The target is a glutaredoxin family protein from Bacillales, or possibly one domain of it. The site combines helical surface with neighbouring loops, and the binder is a nanobody.

Target sequence: MEKKVVLWSSYTCQLCTDLKLFFEEHQITYENQDMKKDDSLRDIIEAKYGIRKAPVVEVGDDVVIGGGQWSEENWKQLKELLNLSEAVK

Starting nanobody: QVQLAESGGGLVQPGGSLRLSCSASGGTSDLLGMGWYRQAPGKQRELVASIDFDDYGDTNYADSVKGRFTISRDNVEKRVYLEMNNLKPEDTAVYYCNAIEERAKYWGQGTQVTVSS

Backbone model:
Amino acid sequence: MEKKVVLWSSYTCQLCTDLKLFFEEHQITYENQDMKKDDSLRDIIEAKYGIRKAPVVEVGDDVVIGGGQWSEENWKQLKELLNLSEAVK
Amino acid sequence: QVQLAESGGGLVQPGGSLRLSCSASGGTSDLLGMGWYRQAPGKQRELVASIDFDDYGDTNYADSVKGRFTISRDNVEKRVYLEMNNLKPEDTAVYYCNAIEERAKYWGQGTQVTVSS
Repeated sequence: MEKKVVLWSSYTCQLCTDLKLFFEEHQITYENQDMKKDDSLRDIIEAKYGIRKAPVVEVGDDVVIGGGQWSEENWKQLKELLNLSEAVK
Repeated sequence: QVQLAESGGGLVQPGGSLRLSCSASGGTSDLLGMGWYRQAPGKQRELVASIDFDDYGDTNYADSVKGRFTISRDNVEKRVYLEMNNLKPEDTAVYYCNAIEERAKYWGQGTQVTVSS
């Protein structure tokens, strides 16, 4: 997997911590853009995606948008983009 | 080490109410929030409700529980409550108390909530 992974997060967000631990468990390198530490980052994701809430995960040119939620469908989409759909959870 | 103690689960009829409680003890000064996840048979664990431990105290709820469940915290102790009203059979699950630091999560042992039709 050579695609760049970016997590748009908040350090108090339970769902964001879930994603961080998931990436680490699967040895996925990612960039963390913490919107609570730098509120101006919310303007960037609003301009790109029309939302201001974490979590948002970019995988190359693709995106999975949670926006205050992170559903089973979001997990499925993310795992497919990372080629992990058959992996043990 | 952070320890979580849960109480309040049980069996209830549809439309009923339960109140879950969870307290954190041990090295709790770095906790950033607490909340509740649940896992029903055949489903993945999902966030139910969370509350931040910063000055703003922001809450987050799963769409399926909005308007029915309320999370609150004790300002003095690291303790949270989940007030569950108008319970439905779909709410049947094991409910897990959860606490976070930036790169760590702590879990309770879980408490069963069963809503029988």

Numbering is sequential along each chain, with no antibody scheme. The target presents Tyr11, Thr12, Lys36 and Lys37 on loops, and Gln14, Thr17 and Asp18 on a helix. All structures and changes in binding here are computed; none is measured. Each mutant is built on the running best and compared with it.

## Mutant 1

With p.Leu32Phe + p.Gly33Ala + p.Arg103Tyr, predicted affinity is higher. In CDR1, Phe32 inherits leucine's place against target Tyr11 and Thr12, where a ring plausibly fits well, and Ala33 just reaches Thr12. In CDR3, Tyr103 trades arginine's salt bridge with target Glu24 for packing against Lys20 and Glu24. No single mutation can take the credit, and all three carry forward.

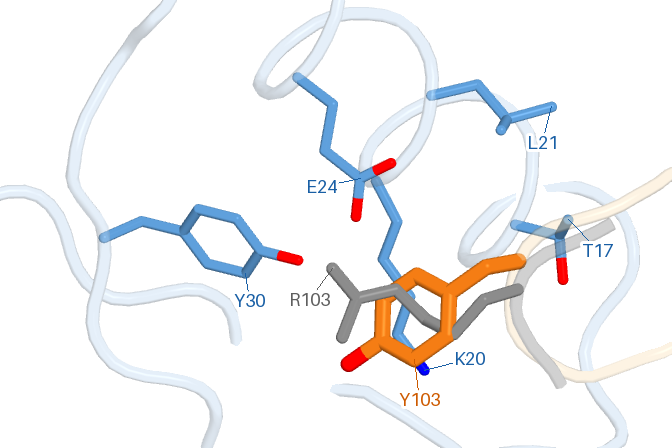
The p.Arg103Tyr mutation near target Lys20 and Glu24, with the old side chain gray, the new one orange and target residues blue. Throughout, dashed lines are the polar contacts of just the one model drawn; only those that persist from model to model count as bonds in the text.

## Mutant 2

The pair p.Asp30Glu + p.Glu102Asp is predicted to be beneficial. CDR1 position 30 makes no lasting contact either way. Shortening CDR3 residue 102 gives up salt bridges to target Lys20 and Lys37, but also ends a close approach to the like-charged target Asp34. Meanwhile, binder Tyr103 shifts from Lys20 to Tyr11. Relieved repulsion or this rearrangement may help, and both mutations stay.

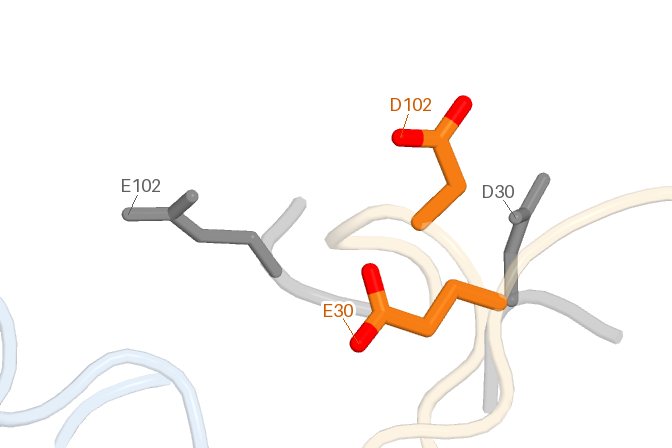
The p.Asp30Glu and p.Glu102Asp mutations, with the old binder laid onto the new pose and no target residue near enough to draw.

## Mutant 3

Predicted affinity is lower for p.Phe53Trp + p.Tyr103Arg. Neither ring at CDR2 position 53 steadily engages the target. Arg103 regains the Glu24 salt bridge, but sits near the target's positive Lys20 and loses tyrosine's contacts with Tyr11 and Lys37. Repulsion could contribute, though an indirect effect of Trp53 is possible. Both are dropped.

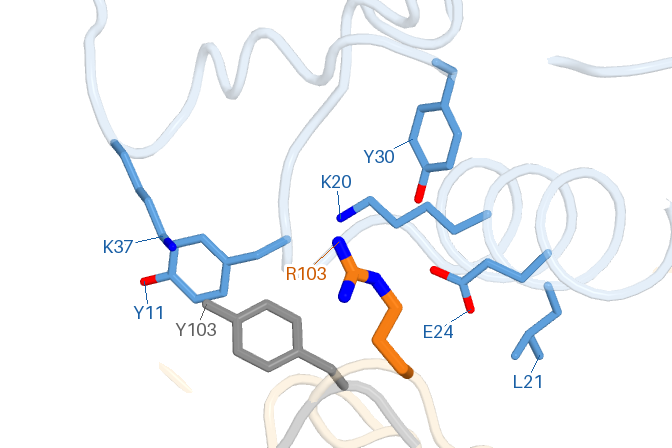
The p.Tyr103Arg mutation with target Tyr11, Lys20, Glu24 and Lys37.

## Mutant 4

On its own, p.Asn98Ser raises predicted affinity. This CDR3 position hydrogen-bonds to target Gln14 before and after, and binder Ser50 now bonds to Gln14 too. The smaller serine may let the glutamine settle between polar partners. This becomes the running best.

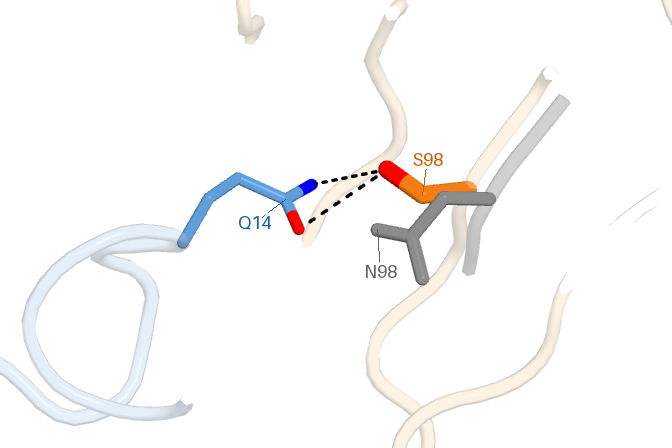
The p.Asn98Ser mutation beside target Gln14.

## Mutant 5

The substitution p.Ile100Gln is predicted to be strongly deleterious. Ile100 in CDR3 rests against target Thr12 and Gln14, whereas the glutamine version cannot be placed reliably on the target. The spot seems to favor a branched, nonpolar side chain over a flexible amide, and Ile100 stays.

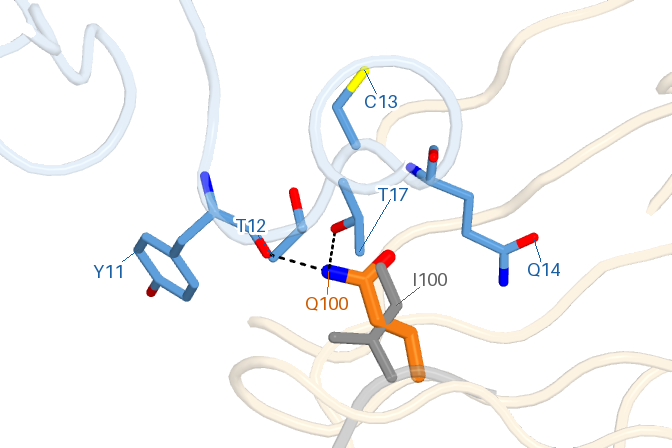
The p.Ile100Gln mutation near target Thr12 and Gln14.

## Mutant 6

For p.Phe32Met + p.Met34Leu + p.Ser98Leu, predicted affinity is much lower. No dependable binding mode emerges. The set removes the ring beside target Tyr11, alters a CDR1 residue that only grazes Gln14, and replaces a hydrogen-bond partner of Gln14 with a bulkier hydrocarbon. Any of these could matter, and none is kept.

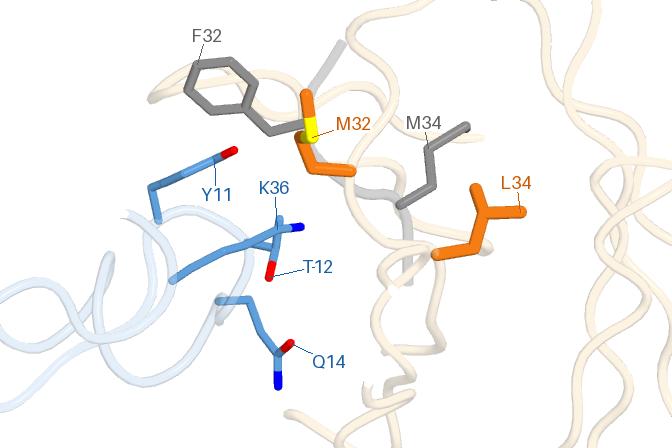
The p.Phe32Met and p.Met34Leu mutations with target Tyr11, Thr12 and Gln14.

## Mutant 7

Introducing p.Lys105Met sharply lowers predicted affinity. Lys105 in CDR3 forms a salt bridge with target Asp18 and hydrogen-bonds to Gln14, including its backbone. Methionine still lies against Gln14 and Thr17 but makes none of those polar links, and binder Ser50 loses Gln14 as well. The charged tip appears to be what counts, so lysine remains.

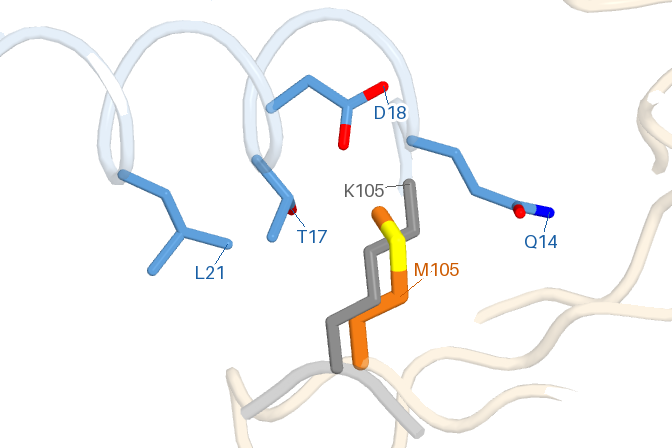
The p.Lys105Met mutation facing target Gln14, Thr17 and Asp18.

## Mutant 8

Next, p.Phe32Arg is predicted to be deleterious. Arginine still contacts target Tyr11 and Thr12, while binder Tyr103 leaves Tyr11. A flexible, charged side chain probably complements this patch less well than a nonpolar ring. Phe32 is retained.

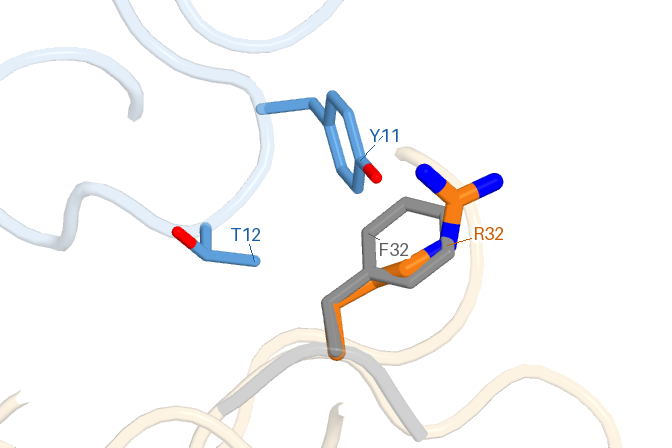
The p.Phe32Arg mutation against target Tyr11 and Thr12.

## Mutant 9

Combining p.Phe32Tyr + p.Ser50Glu + p.Asp52Ser gives far lower predicted affinity. The modelled complex is too uncertain to read. In the running best, CDR2's Asp52 hydrogen-bonds to target Thr12 and pairs with Lys36, and serine cannot supply that charge. Glu50 may also crowd Gln14, while the extra hydroxyl at 32 cannot be judged separately. All three are discarded.

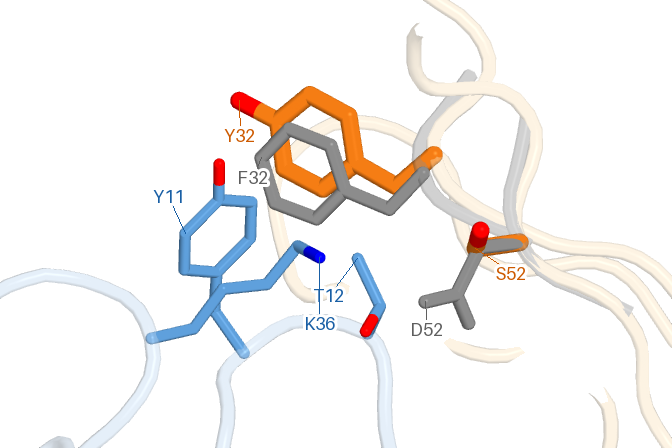
The p.Phe32Tyr and p.Asp52Ser mutations, laid onto the earlier pose, with target Tyr11, Thr12 and Lys36.

## Mutant 10

Together, p.Asp52Leu + p.Lys105Asn are predicted to be highly deleterious. The binder finds no convincing orientation. Each mutation removes a charge partner, for target Lys36 and Asp18 respectively. The Asp18 loss echoes mutant 7, so Leu52's share is unknown. Neither carries forward.

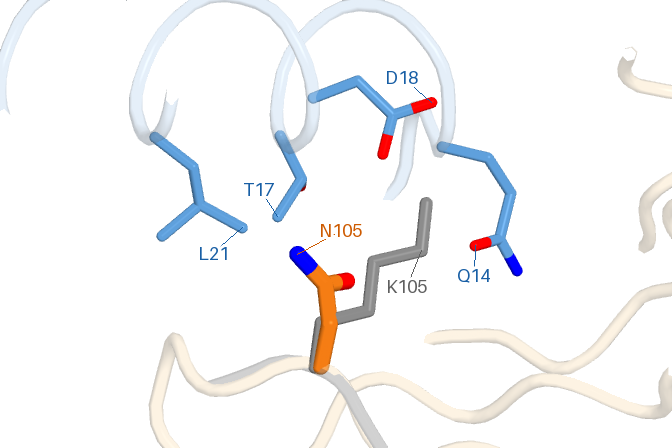
The p.Lys105Asn mutation, laid onto the earlier pose, near target Gln14, Thr17 and Asp18.

## Mutant 11

Predicted affinity is essentially unchanged by p.Tyr103Gly. Glycine merely brushes target Thr17, giving up the packing with Tyr11 and the hydrogen bond to Lys37. Those contacts therefore look dispensable, and their loss is unlikely to explain mutant 3. The running best keeps Tyr103.

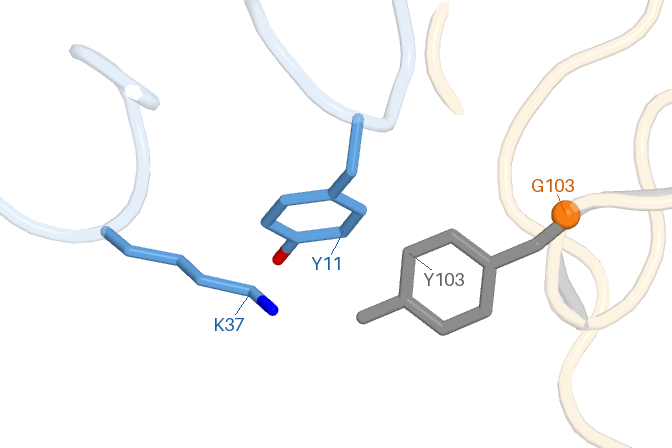
The p.Tyr103Gly mutation with target Tyr11 and Lys37.

## Mutant 12

With p.Phe32Asn + p.Asp52Gly + p.Asp54Asn, predicted affinity falls a long way. Asn32 keeps target Tyr11 but loses Thr12, which Gly52 scarcely reaches. Binder positions 52 and 54 both forfeit their salt bridges to target Lys36. Binder Asp55 picks up that lysine, apparently without making up for the combined losses. The set is rejected.

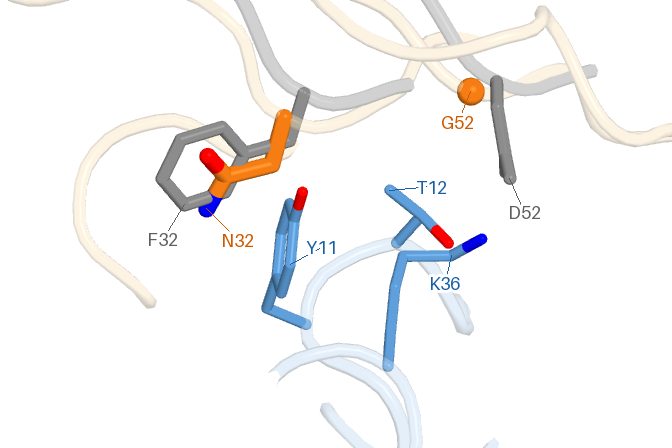
The p.Phe32Asn and p.Asp52Gly mutations near target Tyr11, Thr12 and Lys36.

## Mutant 13

The combination p.Ser98Gly + p.Ile100Pro is predicted to be very deleterious. Its placement on the target is unresolved. Glycine lacks the hydroxyl that bonds to target Gln14, while proline replaces isoleucine's packing surface and may distort CDR3. Both original residues stay.

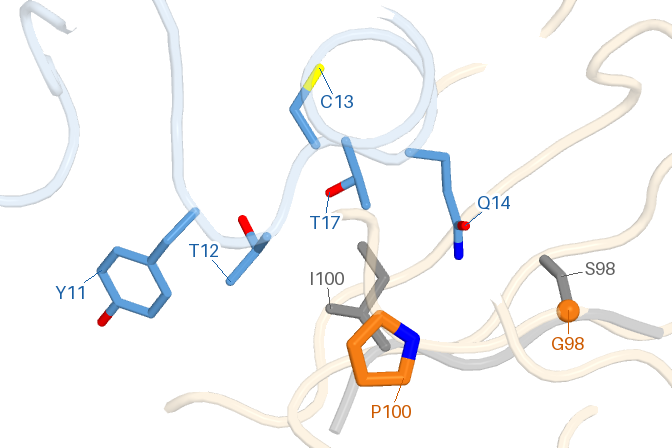
The p.Ser98Gly and p.Ile100Pro mutations, laid onto the earlier pose, around target Thr12 and Gln14.

## Mutant 14

Predicted affinity is far lower with p.Phe32Trp + p.Ile100Pro + p.Lys105Ser. No trustworthy complex results. Binder Ile100 and Lys105 have each been costly to replace alone, and serine cannot form the salt bridge to target Asp18, so this says little about tryptophan beside Tyr11. Nothing is adopted.

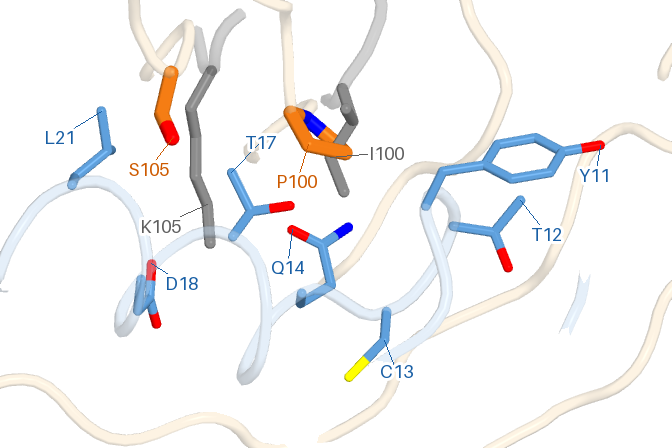
The p.Ile100Pro and p.Lys105Ser mutations, laid onto the earlier pose, with target Thr12, Gln14 and Asp18.

## Mutant 15

In CDR1, p.Ala33Ser + p.Met34Thr greatly reduces predicted affinity. The docking becomes uncertain, although Ala33 only sits against target Thr12 and Met34 hardly meets Gln14. These contacts don't explain so large a drop; position 34 usually faces a nanobody's core, so the loop's support may suffer. Neither is retained.

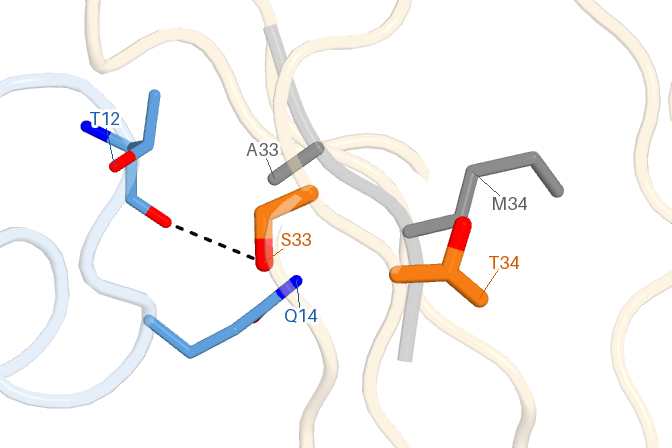
The p.Ala33Ser and p.Met34Thr mutations beside target Thr12 and Gln14.

## Mutant 16

The set p.Ala33Leu + p.Gly35Thr + p.Asp54Gly is predicted to be severely deleterious. There is no well-defined bound arrangement. Larger residues at 33 and 35 may crowd target Thr12 and Gln14, and Gly54 cannot pair with Lys36. These effects cannot be separated, and the running best stands.

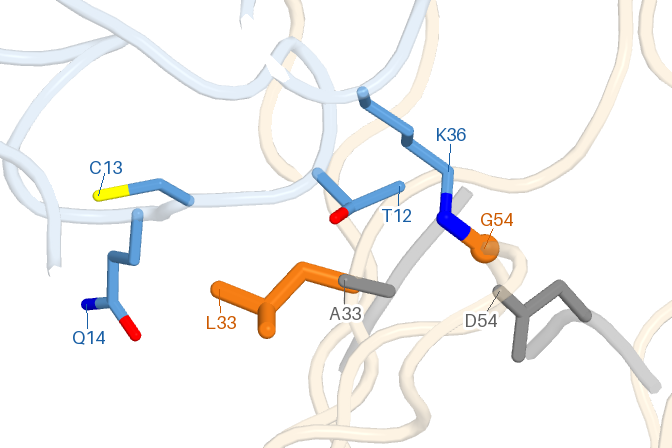
The p.Ala33Leu and p.Asp54Gly mutations with target Thr12, Gln14 and Lys36.

## What this target wants

The overall best is mutant 4, with a confidently modelled interface and much higher predicted affinity than the start. It carries p.Asp30Glu + p.Leu32Phe + p.Gly33Ala + p.Asn98Ser + p.Glu102Asp + p.Arg103Tyr.

Final nanobody: QVQLAESGGGLVQPGGSLRLSCSASGGTSELFAMGWYRQAPGKQRELVASIDFDDYGDTNYADSVKGRFTISRDNVEKRVYLEMNNLKPEDTAVYYCSAIEDYAKYWGQGTQVTVSS

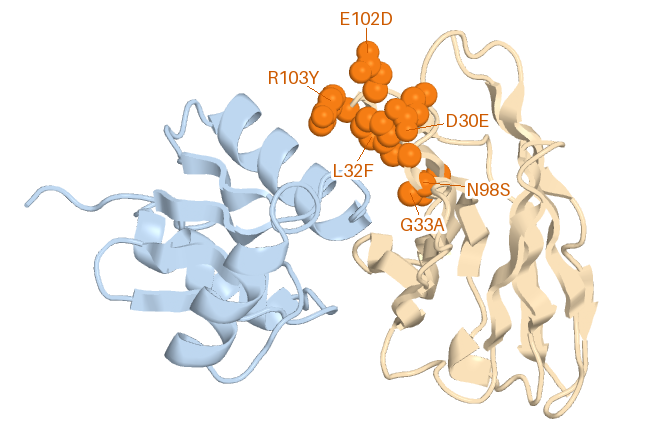
The whole final complex, with the target pale blue, the binder pale orange and side chains that differ from the start as orange spheres.

The predictions favor small hydroxyl partners around target Gln14, supplied by binder Ser98 and Ser50, and nonpolar cover over Tyr11 and Thr12 from Phe32 and Ile100. They also favor a positive Lys105 facing target Asp18. Acidic Asp52 and Asp54 suit target Lys36, though they were only changed alongside other positions. Framework Tyr37 and Leu47 meet the target helix, and Asn60, Tyr61 and Asp63 meet the Gly68–Gln69 loop, all untested by mutation.

Binder position 103 tolerates losing its side chain. On this evidence, avoid neutralizing 105, putting a polar amide at 100 or placing a positive charge at 32. More tentatively, keep the CDR2 acids, preserve Met34, and avoid bulk at 33, 35, 50 and 98.